Side-chain swaps in a nanobody against an ATP-cone protein

The starting design is a nanobody set against a mostly helical surface of an ATP-cone domain-containing protein from the Microgenomates group. All structures and binding effects here are computed, not measured, and may be mistaken.

Target: MDIKVVKRNGKIETFDPEKIIRVLKAAGLDQVEAEKLTAKIINWLNERAKSQVTSLQIRDRVIIEIQKVDRVAAERFISYEKYKDKNYEVNY

Starting binder: QLQLVESGGGLVQAGGSMRLSCAASGTITDYIMGWHRQAPGKQRELVAKIIVTYPTYDDSVKGRFTISRDNTKNTVYLQMNSLKVEDTAVYYCAALSLDSTRRYYWGQGTQVTVSS

A model of the two together, with the target as the first chain:
Amino acid sequence: MDIKVVKRNGKIETFDPEKIIRVLKAAGLDQVEAEKLTAKIINWLNERAKSQVTSLQIRDRVIIEIQKVDRVAAERFISYEKYKDKNYEVNY
Amino acid sequence: QLQLVESGGGLVQAGGSMRLSCAASGTITDYIMGWHRQAPGKQRELVAKIIVTYPTYDDSVKGRFTISRDNTKNTVYLQMNSLKVEDTAVYYCAALSLDSTRRYYWGQGTQVTVSS
Repeated sequence: MDIKVVKRNGKIETFDPEKIIRVLKAAGLDQVEAEKLTAKIINWLNERAKSQVTSLQIRDRVIIEIQKVDRVAAERFISYEKYKDKNYEVNY
Repeated sequence: QLQLVESGGGLVQAGGSMRLSCAASGTITDYIMGWHRQAPGKQRELVAKIIVTYPTYDDSVKGRFTISRDNTKNTVYLQMNSLKVEDTAVYYCAALSLDSTRRYYWGQGTQVTVSS
């Protein structure tokens, strides 16, 4: 299924799991954990069975999953997302 | 423990095609599946992986190779088209568990030789 992501600025991109992996690694996860969490996000997207999702919906789902596995990384991710909310240069 | 067995390798002329198969001893649904290769004297390198339904590829094989999985048959495939001599290597199937163990499983490998 080819899922489209509606960004904060209204632009639309094709969903790219590598972007999620990069953001998770920036929050402190290693490559293995980032790939595993990304797989959980993809499973959630597939269960929704919709062709579009917002970047904020993905963010909220990432927060749910990262809190289960790494509280420090969750805090870093949440802090980074708050920074992006105040700035318009957002990729996820 | 998950066991992986590759098949389908052999000798092929440059420009040709070949399909590799990887049969798993159990359910692969909860694994990130991938293909790696190792040419003589080089480090093993990632060729392709598939995270649930999303494949990613090394730049050297984009547009020529396709990874796919059939969870009902516990099998992963690598379709290799437009083969080059540089693709000559032992190809390994790999599985990364999605559980907390972080365990990788590897096959024994299958030789692919591309002749000019």

Numbering is sequential along each chain, without an antibody scheme. The binder's CDR2 lies across target Glu35, Ala39 and Ile42 and reaches Pro17 and Glu18. CDR1 also meets target Glu35, while CDR3 covers target Asp30, Val32, Glu33 and Lys36. Each mutant alters the current lead, initially this design, and only improvements are carried forward.

Problem: Rate R103K as positive, negative or null for predicted affinity.

Solution: Null, most likely. Neither arginine nor lysine at this CDR3 position keeps a lasting contact with the target.

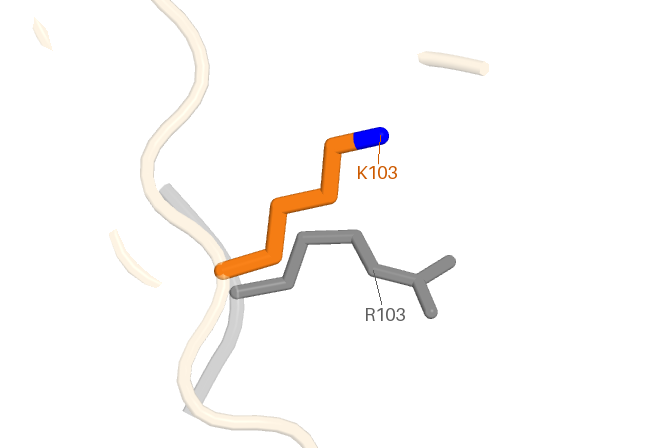
R103K, old side chain gray and new orange, with no target residue (blue in other close-ups) near enough to draw. Each close-up shows one of several predicted models, with close polar atoms joined by dashes; the text counts only contacts that most of the models share.

Problem: If I32T goes into the binder, is the complex more or less stable?

Solution: Less stable, as modelled. Ile32 in CDR1 rests against target Glu35, which threonine only grazes. The smaller, more polar side chain probably covers less of the glutamate's carbon stem.

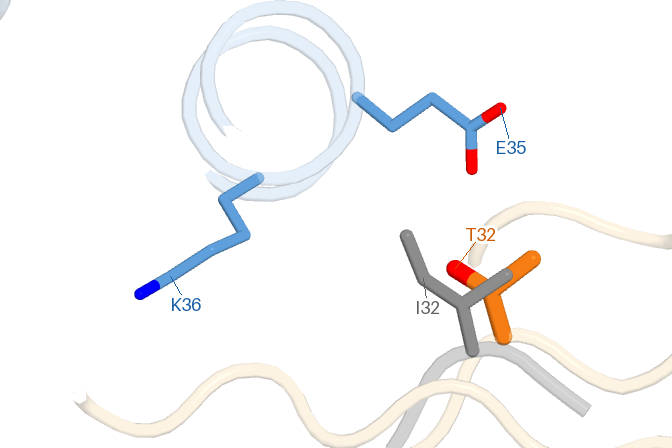
I32T beside target Glu35 and Lys36.

Problem: Is the S97R mutant expected to keep, gain or lose binding?

Solution: It is expected to keep it. Serine and arginine at this CDR3 position both merely brush target Lys36, so the added charge apparently finds no partner.

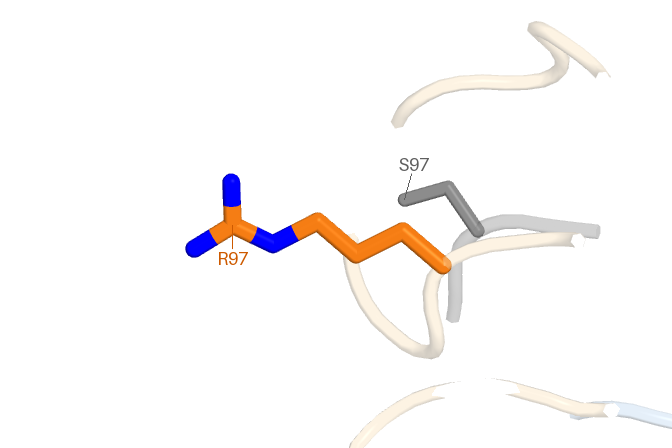
S97R, with no target residue near enough to draw.

Problem: I need a binder at least as good as the current lead. Does Y54G clear that bar?

Solution: No, it is predicted to fall far short. Tyr54 in CDR2 nestles against target Phe15, Pro17 and Ile42, whereas the glycine mutant cannot be placed reliably. Covering this hydrophobic patch may help anchor the binder.

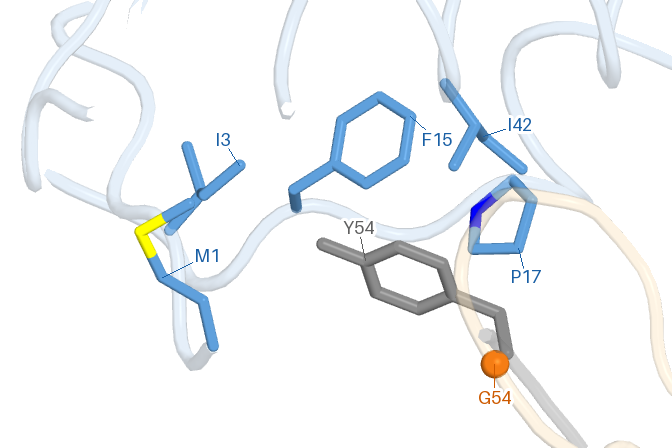
Y54G laid onto the earlier pose, with target Phe15, Pro17 and Ile42.

Problem: Does R102E reduce the binder's predicted affinity?

Solution: Yes, it does. Arg102 in CDR3 forms salt bridges with target Asp30 and Glu33 and leans on Val32. Glutamate only skims target Lys36, and the acidic pair probably repels it.

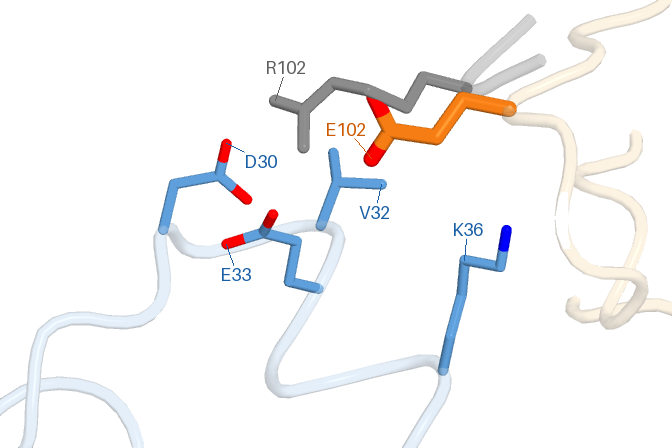
R102E with target Asp30, Val32, Glu33 and Lys36.

Problem: Sort L98E into one of three bins: stronger binder, weaker binder or no change.

Solution: Much weaker, by prediction. Leu98 in CDR3 lies against target Lys36 and Ala39, but with glutamate no dependable binding arrangement emerges. Burying a charge here plausibly costs more than the nearby lysine can repay.

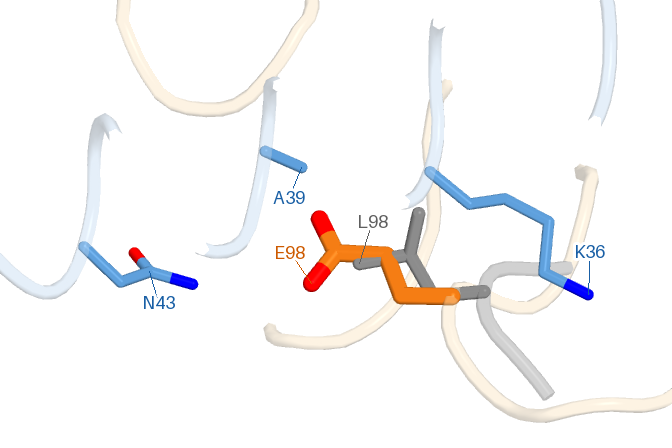
L98E with target Lys36, Ala39 and Asn43.

Problem: Is V52G positive, negative or null for predicted affinity?

Solution: Most likely strongly positive, and it becomes the current lead. Val52 in CDR2 presses on target Ala39, Ile42 and Asn43, which glycine hardly reaches. Binder Thr29 gains a backbone hydrogen bond to target Asn43, and binder Ile32 and Ile51 pick up target Lys36 and Thr38, respectively. Meanwhile, binder Tyr54 leaves target Phe15 and Ile42, and binder Thr56 eases off target Glu18. Removing the valine seems to let the loops settle better against the helix.

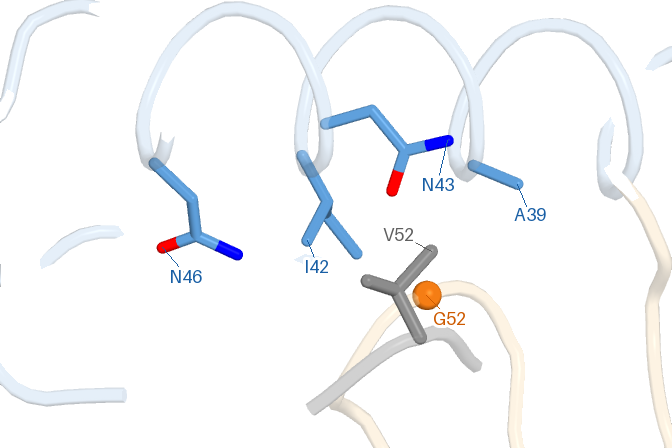
V52G with target Ala39, Ile42, Asn43 and Asn46.

Problem: Would R102G make the complex more or less stable?

Solution: Far less stable, as computed. Glycine gives up the salt bridges to target Asp30 and Glu33 and the packing against Val32. Binder Tyr54 and Thr101 also lose hydrogen bonds to target Glu18 and Lys36, respectively, though binder Ile32 gains target Ala39. The arginine may steady the wider interface.

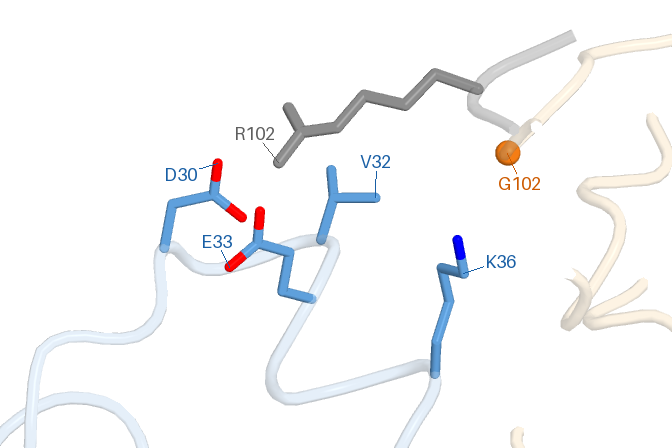
R102G with target Asp30, Val32, Glu33 and Lys36.

Problem: Should we expect I51L to keep, gain or lose binding?

Solution: A gain is expected, and this mutant becomes the current lead. Both side chains at this CDR2 position contact target Glu35, Thr38 and Ala39. With leucine, binder Thr53 adds a hydrogen bond to target Asn46, and binder Tyr54 regains target Ile42. Branching farther from the backbone perhaps seats the loop better.

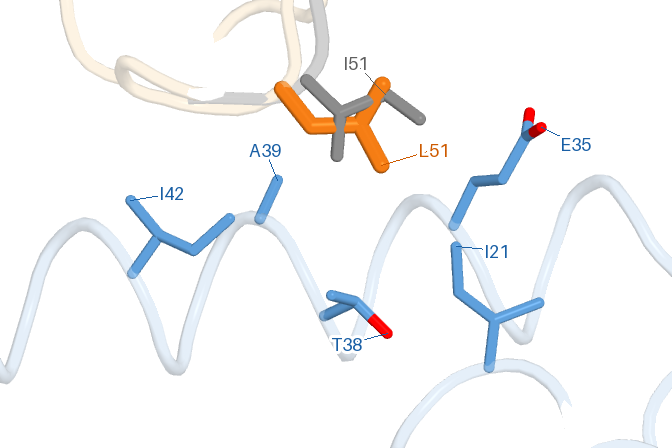
I51L with target Glu35, Thr38, Ala39 and Ile42.

Problem: Is L51A at least as good as the current lead?

Solution: No, its predicted binding falls far short. Binder Leu51 fits against target Glu35, Thr38 and Ala39, while the alanine mutant finds no convincing placement. A methyl group is probably too small to fill that space.

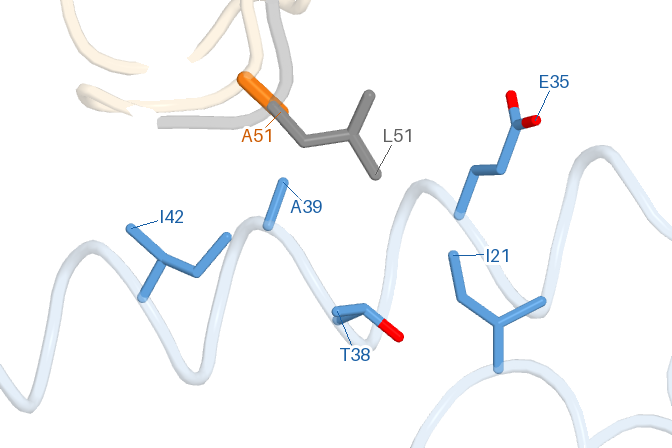
L51A with target Glu35, Thr38, Ala39 and Ile42.

Problem: Does G52V lower the computed affinity?

Solution: Yes, greatly. The restored valine bears on target Ala39 and Ile42, and the binder shifts. Despite some new packing, binder Thr29 loses its hydrogen bond to target Asn43, and binder Ile32 and Leu51 lose target Lys36 and Glu35, respectively. Valine again appears to act as a wedge.

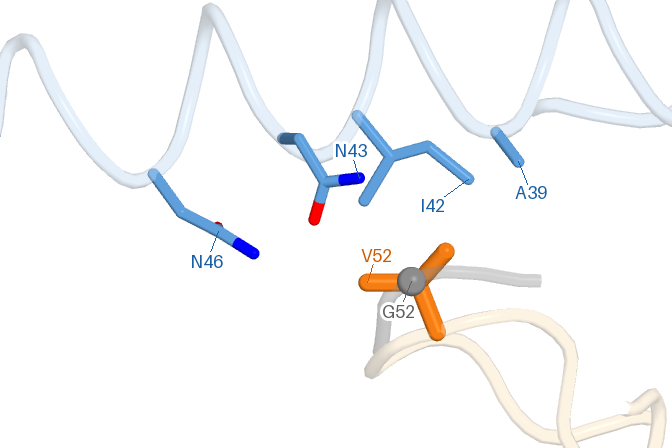
G52V with target Ala39, Ile42, Asn43 and Asn46.

Problem: Which bin fits R102Y: stronger, weaker or unchanged?

Solution: Weaker, as modelled. Tyrosine keeps contact with target Val32 and hydrogen-bonds to Glu33, but the salt bridges disappear. Together with the glutamate and glycine mutants, this suggests that positive charge matters here.

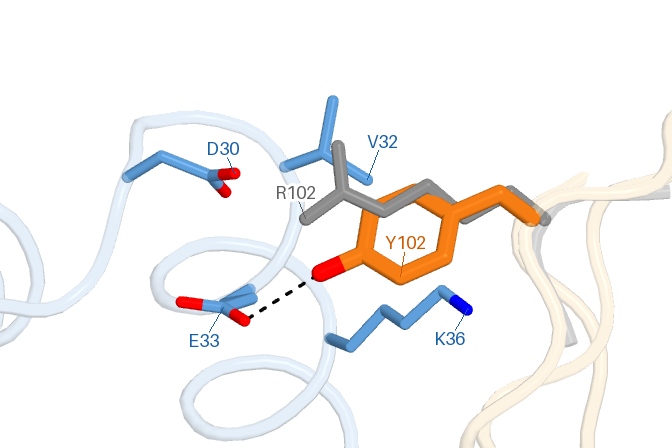
R102Y with target Asp30, Val32, Glu33 and Lys36.

Problem: Rate the predicted effect of T53H on affinity as positive, negative or null.

Solution: Null, most likely. This CDR2 position trades a hydrogen bond to target Asn46 for one to the backbone of target Met1, perhaps an even exchange. Binder Asp30 gains a hydrogen bond to target Asn43 and binder Tyr54 reaches target Phe15, without evident benefit.

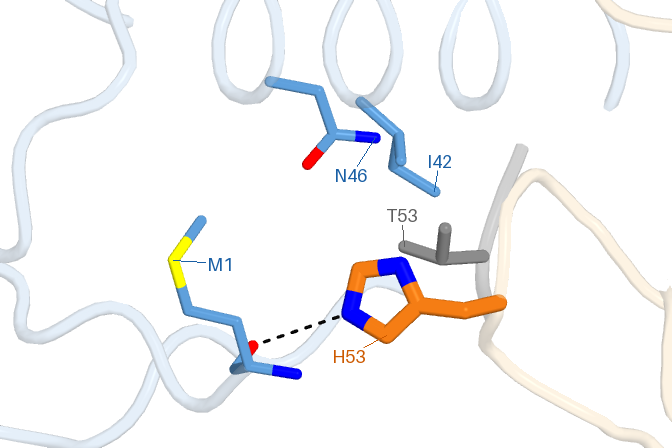
T53H with target Met1, Ile42 and Asn46.

Problem: With L96W in the binder, is the complex more or less stable?

Solution: It is predicted to be far less stable. Leu96 in CDR3 rests on target Lys36, while tryptophan holds no consistent target contact, and binder Tyr54 loses target Ile42. The bulky ring may not fit.

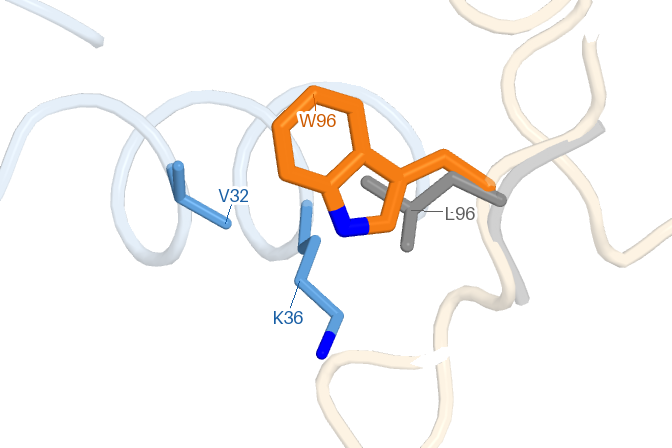
L96W with target Val32 and Lys36.

Problem: Is T56K expected to keep, gain or lose binding?

Solution: It is expected to gain, and it becomes the current lead. Thr56 in CDR2 scarcely meets target Glu18, whereas lysine forms salt bridges with target Glu18 and Glu35. Its length and positive charge seem well suited to these acids.

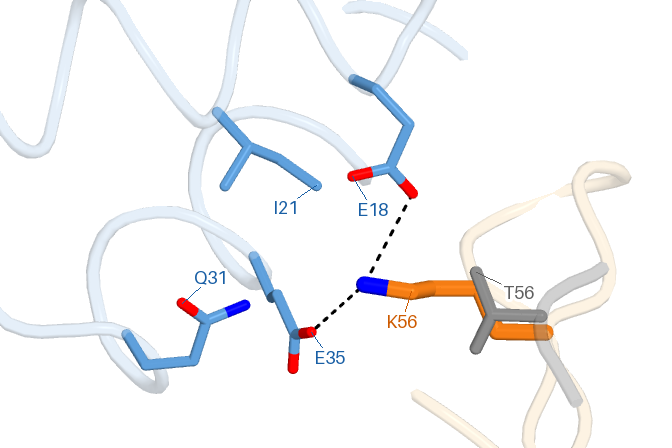
T56K with target Glu18, Ile21, Gln31 and Glu35.

Problem: Does Y54H clear the bar set by the current lead?

Solution: Yes, it about matches it in predicted binding, so tyrosine stays. Histidine packs less against target Glu18 but keeps that hydrogen bond and the contacts with target Pro17 and Ile42. Either ring apparently supplies what glycine cannot.

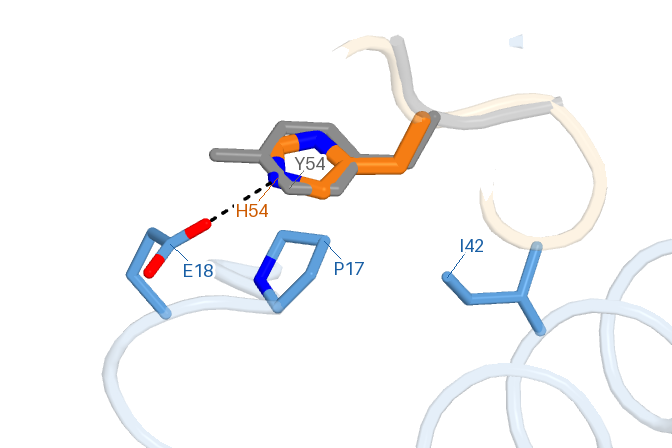
Y54H with target Pro17, Glu18 and Ile42.

Problem: Does K49H reduce the modelled affinity?

Solution: Yes, it reduces it. Lys49 in CDR2 forms a salt bridge with target Glu35, which the shorter, mostly neutral histidine hardly touches. That loss probably contributes, as may binder Tyr54 and Ser97 losing hydrogen bonds to target Glu18 and Lys36, respectively.

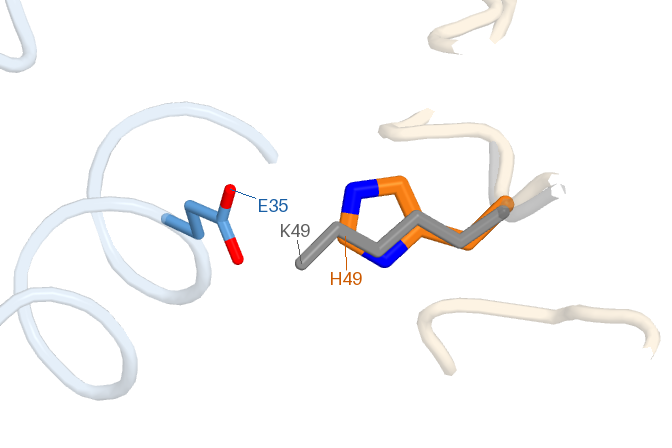
K49H beside target Glu35.

The best design overall is V52G/I51L/T56K, predicted to bind far better than the start, with a confidently modelled interface.

Final binder: QLQLVESGGGLVQAGGSMRLSCAASGTITDYIMGWHRQAPGKQRELVAKILGTYPKYDDSVKGRFTISRDNTKNTVYLQMNSLKVEDTAVYYCAALSLDSTRRYYWGQGTQVTVSS

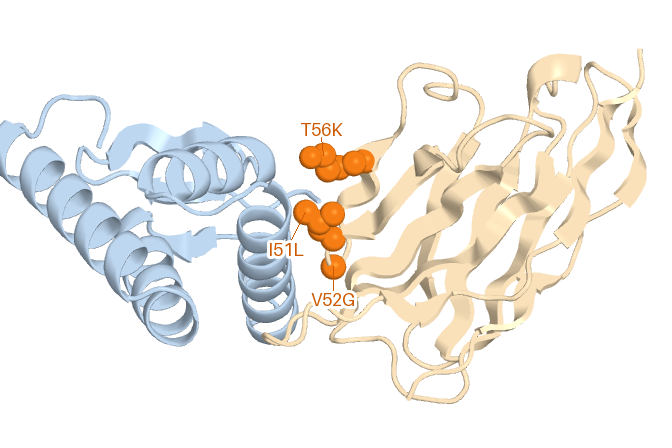
The final complex, target pale blue and binder pale orange, with the side chains changed by V52G/I51L/T56K as orange spheres.

Against this target, the predictions favor a snug hydrophobic centre flanked by positive charges. In the centre, they prefer binder Ile32, Leu51, Leu96 and Leu98 along the target helix bearing Glu35, Lys36 and Ala39, with binder Gly52 leaving room. A hydrogen-bonding ring at binder position 54, tyrosine or histidine, suits target Pro17, Glu18 and Ile42. For charge, they favor binder Lys49 facing target Glu35, binder Lys56 between target Glu18 and Glu35, and binder Arg102 at target Asp30 and Glu33.

Binder positions 53, 97 and 103 tolerate the swaps tried. The predictions argue against shrinking binder positions 32 or 51, removing the ring at 54, placing valine at 52, tryptophan at 96 or glutamate at 98, and giving up the positive charge at 49 or 102.